# Nanobody substitutions against a clostridial MobA-like protein

Target, a MobA-like NTP transferase domain-containing protein from *Clostridium*: MKTSVIILAAGQGKRMGTVKQLLPWGDTTVLGQSITCYNDINIDKLIIVVGYKADLIKEIFSQYKITWAYNEDFAGDMASSFKKGFEKIDNDTEVLYLALGDTPAIKAETLQLMESVYDKNRYKIIIPMVNGRKGHPVLFSKDIFKDLEMVGRNYNLKDVIKNHDDEVYYLQVEDENIIYDIDTIEEYETLLRKNNL

Starting nanobody: QVKLEESGGGLVQAGRSLRLSCAASEHLSSFLSMGWFRQAPGKERESVAVIRFLFRDTSYADSVKGRFTISRDNAKKTLYLQMNSLKPEDTAVYYCAAGRVPPTEWASWGQGTQVTVSS

The two are predicted to dock like this:
């Protein structure tokens, strides 16, 4: 199956005062680690949506086969970044993972489970859940790509999911990291400690 | 620090096969790339085979294409190099390497294993 990943990494991280995508994570960066969890699933294209400090991020990752999308409105909402990333998918794409660039601790086993569940049942939307909370990444099948094309200022990703409410599979996982993003220095430091870093 | 340990080298007649192993101290999925390099006496170290995990992208030096195959076993945390139809020109110390994004692509190296191919 032709599979693409969109990683949303355009945000400035204003509450952190730095380029959060490039914060250290062991011997890599937050963004670098957020990429590596996809190593054990089959993907054909990685799209990273950048905005704040885009040239710096692209330079640091220049040796890797990444399709870059640029969101000039990086102070805007998630929908504007998603739209820029979605424009980069191939016409024959069958599966799309929508991921955040500030979720470095997601376990590879979680992604392998999502892949296996899709292979078995071909759900239109798969959303991982832990302790009653919805997380990332979200899997979209090609069956809903026409609705995803409509995403913009007046129709967001929550509207797409609501529109297909009876076709969403909520996948129960034990990986708490699907709900932890990094918005503050305190969150970053907490997550480092949880991962013995 | 990740530790990489090569094994499987030795003396072998031309035309025969060897399989090199590289045991890692971490799950292989924690790296973006791994590879095999070799250095013959008096020559610079050269890339032999590289796997970039994200797209299952493999590449080989022209001199080994069709004869060598890189592969992995995630459960055993082991990278392999299957070397078929060995030639005397393949005689070298073979090194396993692993890398993450950034600061360098090849940040970790094994100690090397000697492969000697006799006529």
């Amino acid at each position: 199956m032709k599979t693409s990943v969109i990683i949303l990494a355009a945000g400035q991280g204003k509450r952190m005062g730095t380029v959060k995508q490039l914060l250290p994570w062991g011997d890599t960066t937050v963004l670098g680690q957020s990429i590596t969890c996809y190593n054990d699933i089959n993907i054909d294209k990685l799209i990273i949506v950048v905005g704040y400090k885009a040239d710096l991020i692209k330079e640091i990752f220049s040796q890797y086969k990444i399709t870059w999308a640029y969101n000039e409105d990086f102070a805007g909402d998630m929908a504007s970044s998603f739209k820029k990333g979605f424009e980069k998918i191939d016409n024959d794409t069958e599966v799309l993972y929508l991921a955040l660039g500030d979720t470095p601790a997601i376990k590879a086993e979680t992604l392998q489970l999502m892949e296996s569940v899709y292979d078995k049942n071909r759900y239109k939307i798969i959303i991982p859940m832990v302790n009653g909370r919805k997380g990332h990444p979200v899997l979209f099948s090609k069956d809903i790509f026409k609705d995803l094309e409509m995403v913009g200022r007046n129709y967001n990703l929550k509207d797409v999911i609501k529109n297909h409410d009876d076709e969403v599979y909520y996948l129960q996982v034990e990986d708490e990291n699907i709900i932890y993003d990094i918005d503050t220095i305190e969150e970053y430091e907490t997550l480092l400690r949880k991962n013995n870093l | 620090q990740v530790k990489l340990e090569e094994s499987g080298g030795g003396l072998v007649q031309a035309g025969r096969s060897l399989r090199l192993s590289c045991a890692a101290s971490e799950h292989l999925s924690s790296f973006l790339s791994m590879g095999w390099f070799r250095q013959a006496p008096g020559k610079e170290r050269e890339s032999v085979a590289v796997i970039r995990f994200l797209f299952r992208d493999t590449s080989y030096a022209d001199s080994v294409k069709g004869r060598f195959t890189i592969s992995r076993d995630n459960a055993k945390k082991t990278l392999y190099l299957q070397m078929n139809s060995l030639k005397p020109e393949d005689t070298a110390v073979y090194y396993c390497a692993a890398g993450r994004v950034p600061p360098t692509e090849w940040a970790s190296w094994g100690q090397g294993t000697q492969v000697t191919v006799s006529s």

The site on the target combined helical residues (Ile35, Thr36, Asn39, Ile60, Phe61), a strand (Lys45, Leu46) and loops carrying Asp27, Asp40, Tyr64 and Lys65. All three of the nanobody's CDR loops reached this mixed hydrophobic and polar surface.

The structures and binding effects described here were computed, not observed. Each mutant was built from, and compared with, the best sequence so far, called the working design. Substitutions always refer to the nanobody.

## F55S/P103K

Phe55 in CDR2 lay across target residues Ile43 to Leu46 and Lys65, while Pro103 in CDR3 had no steady partner. Predicted binding was weaker, so the starting design stayed. The mutant could not be placed reliably. Serine may have been too short to cover that surface, or lysine unsuited to position 103.

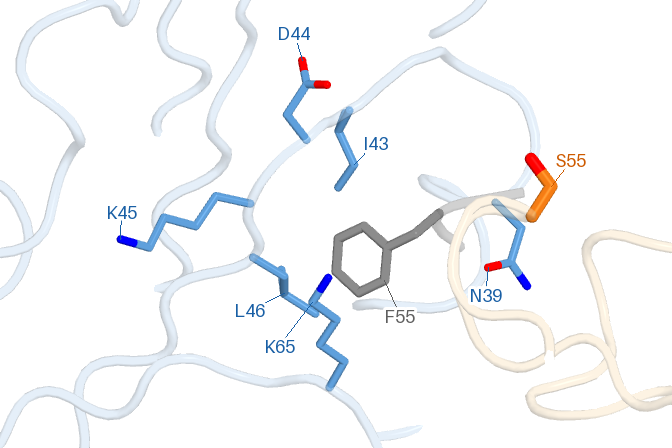
F55S near target Ile43, Leu46 and Lys65, with the old side chain gray, the new one orange and target residues blue. Here and below, any dashes link polar atoms that lie close in one sampled model; some don't hold up in repeat predictions, and the text doesn't count them.

## R56S/V101S

Arg56 in CDR2 hydrogen-bonded to target Asn42, and Val101 in CDR3 rested against target Phe61. This mutant outperformed the start in silico and became the working design. Ser56 had no steady contact, but Ser101 hydrogen-bonded to target Thr28. The nanobody's Pro102 also gained target Tyr64, while its Leu54 lost target Ile35. A small hydroxyl may have suited the threonine-bearing loop, though either substitution could have been responsible.

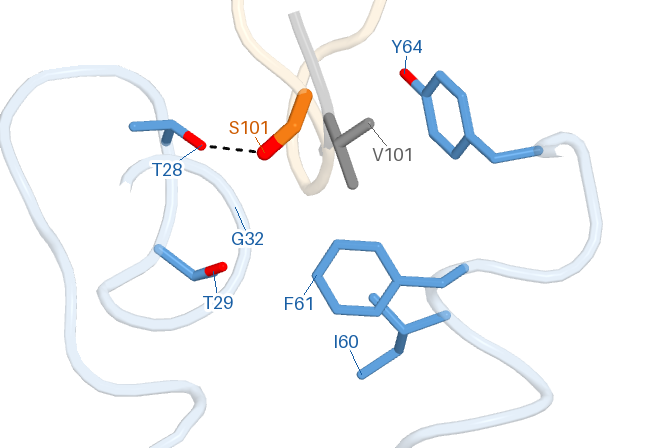
V101S beside target Thr28, Ile60 and Phe61.

## L32Y/F53V

Leu32 in CDR1 nestled against target Thr36 and Tyr64, and Phe53 in CDR2 grazed target Asn39. The pair was predicted to be severely damaging and was dropped. No dependable complex emerged, but tyrosine may have crowded the target helix, or valine offered too little hydrophobic surface.

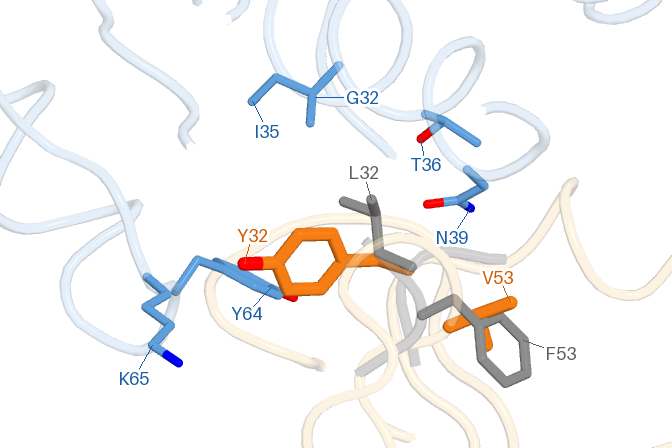
L32Y/F53V laid onto the earlier design's pose, near target Thr36, Asn39 and Tyr64.

## S30Q/R100I

Ser30 in CDR1 only brushed target Thr36, whereas Arg100 in CDR3 lay against target Thr28 and formed a salt bridge with Asp27. The modelled interaction got much weaker, and the working design stood. The new geometry was uncertain, but isoleucine cannot pair with a carboxylate, making the salt bridge a plausible loss.

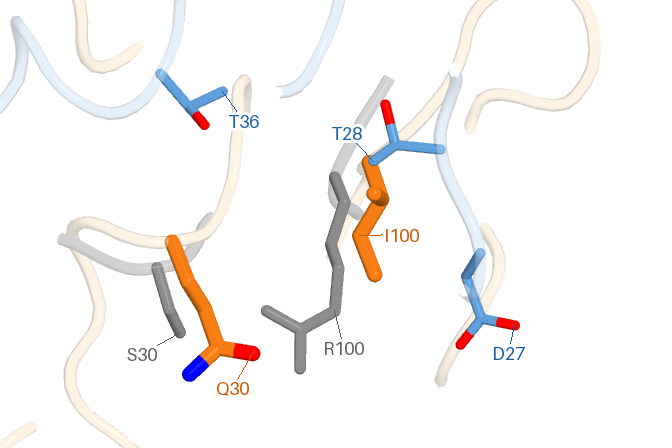
S30Q/R100I with target Asp27, Thr28 and Thr36.

## L32M/L54Y

Leu32 met target Thr36 and Tyr64. Leu54 in CDR2 sat among target Tyr38, Ile43 and Leu46, its backbone hydrogen-bonded to Asn39. The mutant underperformed badly in silico and was discarded without a trustworthy structure. Flexible methionine or bulky tyrosine may have fitted these spaces less well than branched leucine.

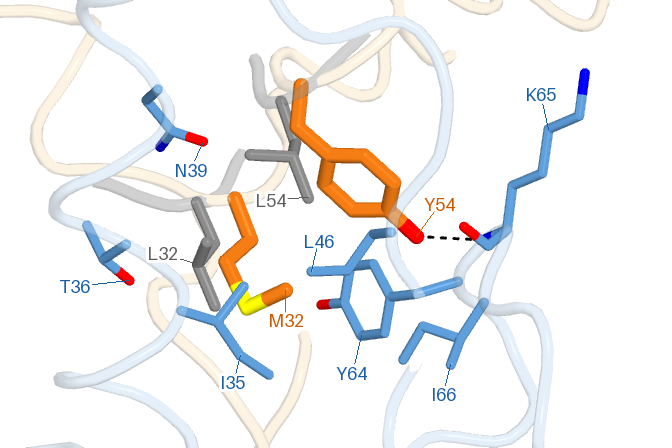
L32M/L54Y among target Ile35, Thr36, Leu46 and Tyr64.

## S29D/D57E

Ser29 in CDR1 hydrogen-bonded to target Asp40 and, through its backbone, to Asn39. Asp57 in CDR2 just reached target Lys65. Predicted to be strongly deleterious, these substitutions were not kept. The contacts could not be resolved, although a carboxylate at position 29 would be expected to repel target Asp40.

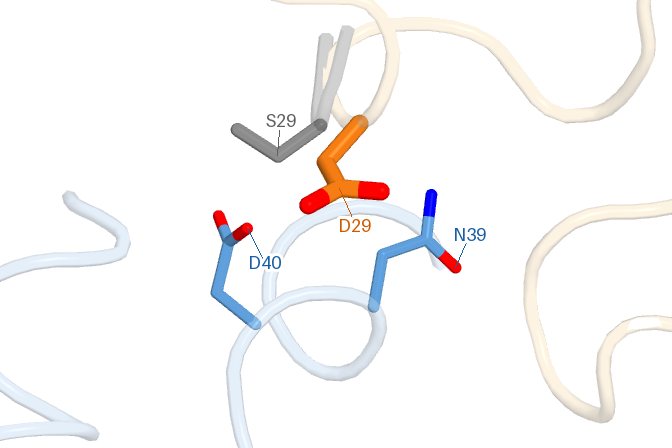
S29D next to target Asn39 and Asp40.

## F31I/L54Y

Phe31 in CDR1 and Leu54 both used their backbones to bond to target Asn39, and Leu54 also touched target Tyr38, Ile43 and Leu46. Predicted binding was far weaker, leaving the working design unchanged. No reliable arrangement was found. A second setback involving L54Y suggested that tyrosine fitted poorly there, but it was never tested alone.

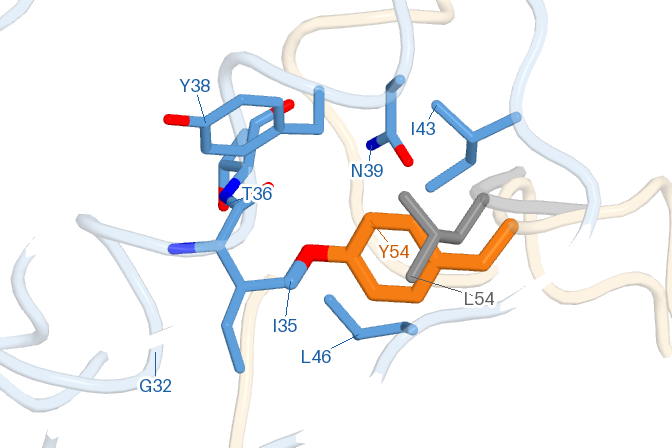
L54Y among target Ile35, Tyr38, Ile43 and Leu46.

## F55Q/P103L

Phe55 still covered target Ile43 to Leu46 and Lys65, while Pro103 skimmed target Thr29. The modelled interaction got much stronger, and this became the working design.

Gln55 kept those neighbors except Leu46 and hydrogen-bonded to the backbone of target Lys65. Leu103 settled against target Thr29 and Ile60. Elsewhere, the nanobody's Asp57 closed on target Lys65, and its Pro102 traded target Tyr64 for Thr29. Target Thr28 now bonded to the backbone of nanobody Arg100 instead of to Ser101. Glutamine's long, polar side chain may have suited the exposed backbone, and leucine probably extended the hydrophobic contact, but their contributions were not separated.

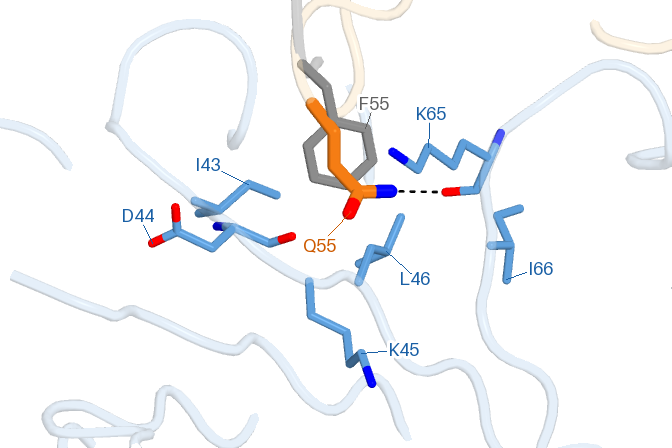
F55Q beside target Ile43, Asp44, Lys45 and Lys65.

## R52F/L54D

Arg52 in CDR2 lay along target Gln63 and Tyr64, hydrogen-bonding to the Gln63 backbone. Leu54 now touched target Ile35 and Leu46. The combination was predicted to be highly damaging and was set aside. Its placement was unclear, but phenylalanine cannot supply arginine's hydrogen bond, and aspartate would be costly to bury among hydrophobic residues.

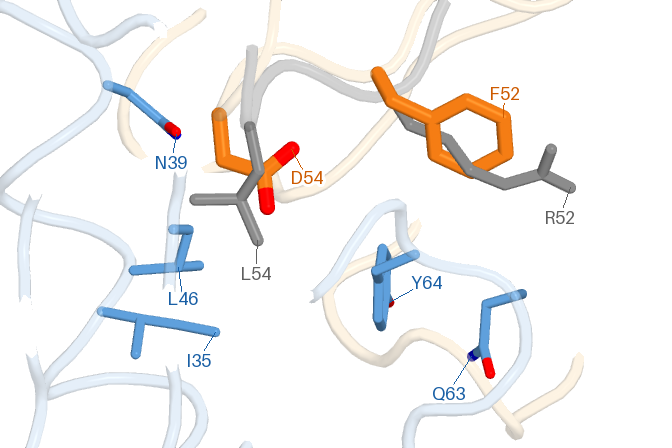
R52F/L54D laid onto the earlier design's pose, with target Ile35, Leu46, Gln63 and Tyr64.

## S29K/S101R

Ser29 bonded to target Asn39 and Asp40, and Ser101 rested on target Thr28. In silico, the mutant greatly underperformed the working design, which stayed. No convincing complex formed. Despite nearby target aspartates, one or both long, positive side chains may have lacked room.

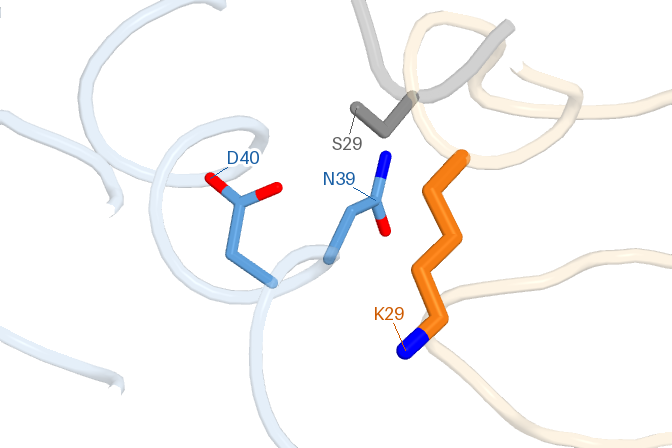
S29K with target Asn39 and Asp40.

## L32Y/L54G

Both leucines touched target Ile35, with Leu32 also meeting target Thr36 and Tyr64, and Leu54 target Leu46. Predicted binding was much weaker, and neither substitution was retained. The structure was uncertain. Glycine would remove hydrophobic contact, and tyrosine at position 32 may again have been too large.

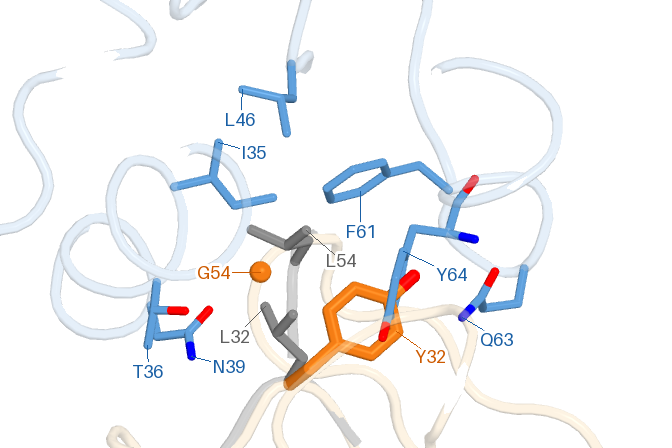
L32Y/L54G laid onto the earlier design's pose, near target Ile35, Thr36, Leu46 and Tyr64.

## M34L/T104A

Neither Met34 in CDR1 nor Thr104 in CDR3 touched the target consistently. The pair was predicted to be beneficial and joined the working design. The new residues made no steady contact either, but nanobody Phe53 shifted from target Asn39 to Ile35 and Leu46, and nanobody Ser29 drew against target Asn39. Meanwhile, Leu54 lost target Leu46, and Gln55 lost target Ile43. The contacts offered no direct explanation, though the loops may have been subtly reshaped.

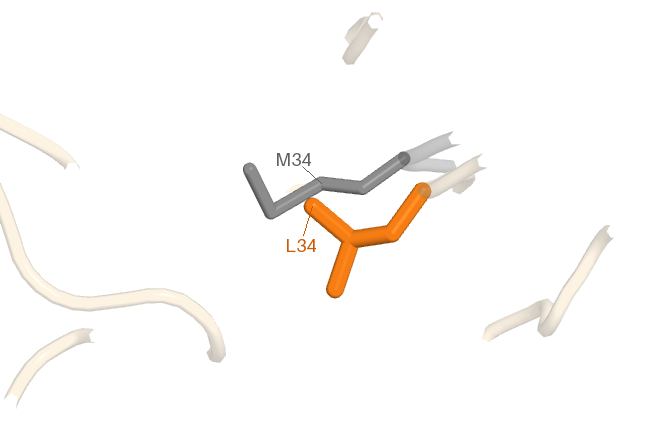
M34L, with no target residue close enough to be drawn.

## S29N/R52W

Ser29 held target Asn39 and Asp40, while Arg52 bonded to the target's Gln63 backbone and leaned on Tyr64. The modelled interaction got far weaker, so the mutant was dropped. Asn29 added contacts, including a bond to the target's Asn39 backbone. Trp52 still touched target Gln63 and Tyr64 but lacked the hydrogen bond. Nanobody Ser56 also lost a bond it had acquired to target Lys65, and Leu32 lost target Ile35. Such losses may have outweighed the gains.

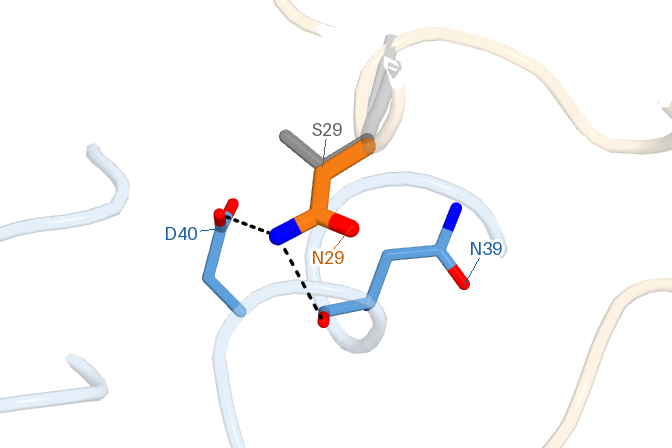
S29N alongside target Asn39 and Asp40.

## F31W/R52K

Phe31 offered its backbone to target Asn39, and Arg52 engaged target Gln63 and Tyr64. These substitutions were predicted to be strongly deleterious and were not carried forward. Trp31 preserved the backbone bond, and Lys52 bonded to both the backbone and side chain of target Gln63. Nanobody Pro102 lost target Tyr64, but the contacts did not explain so large a decline.

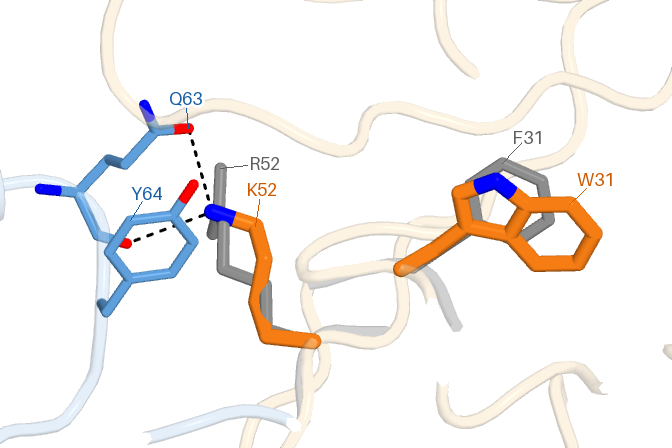
F31W/R52K with target Gln63 and Tyr64.

## D57W/P102V

Asp57 hydrogen-bonded to the backbone of target Lys65. Pro102 sat among target Thr29, Ile60, Phe61 and Tyr64, its backbone bonded to Gln63. The mutant underperformed by a wide margin in silico and was discarded. It could not be positioned with confidence. Losing aspartate's bond or proline's rigid ring could each have contributed.

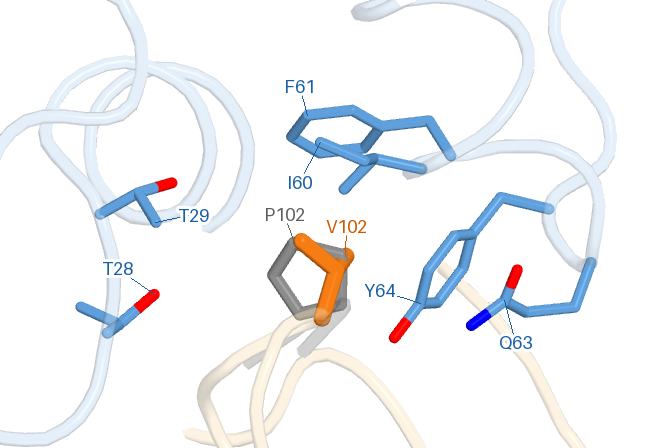
P102V among target Thr29, Ile60, Phe61 and Tyr64.

## M34L/F55Q/R56S/V101S/P103L/T104A

The best design overall combined R56S/V101S, F55Q/P103L and M34L/T104A. Its predicted binding was far stronger than the start's, and its interface was modelled with confidence.

Final nanobody: QVKLEESGGGLVQAGRSLRLSCAASEHLSSFLSLGWFRQAPGKERESVAVIRFLQSDTSYADSVKGRFTISRDNAKKTLYLQMNSLKPEDTAVYYCAAGRSPLAEWASWGQGTQVTVSS

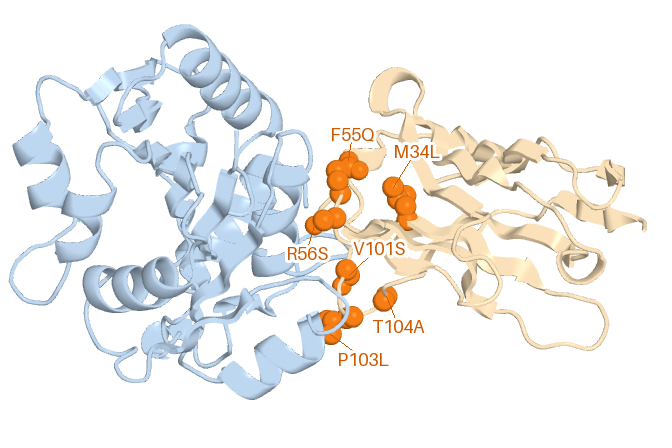
The final complex, with the target pale blue, the nanobody pale orange and side chains that differ from the start as orange spheres.

## What the predictions favor

Because substitutions came in pairs, preferences at single positions remain inferences. The predictions favored a hydrophobic center of nanobody Leu32, Phe53 and Leu54 against target Ile35, Ile43, Leu46 and Tyr64. In CDR3, rigid Pro102 and aliphatic Leu103 covered the patch around target Thr29 and Ile60.

Polar contacts surrounded these patches: small Ser29 at target Asn39 and Asp40, the Phe31 backbone at target Asn39, Arg52 at target Gln63, Ser56 and Asp57 at target Lys65, and positive Arg100 at target Asp27. Compact Ser101 suited target Thr28. Gln55, Leu34 and Ala104 accompanied predicted gains without being among the final direct contacts.

The predictions argued against charged or larger residues at position 29, replacing either leucine at 32 or 54, and arginine at 101. They also favored leaving Phe31, Arg52, Asp57, Arg100 and Pro102 intact, since even conservative pairs such as F31W/R52K fared poorly.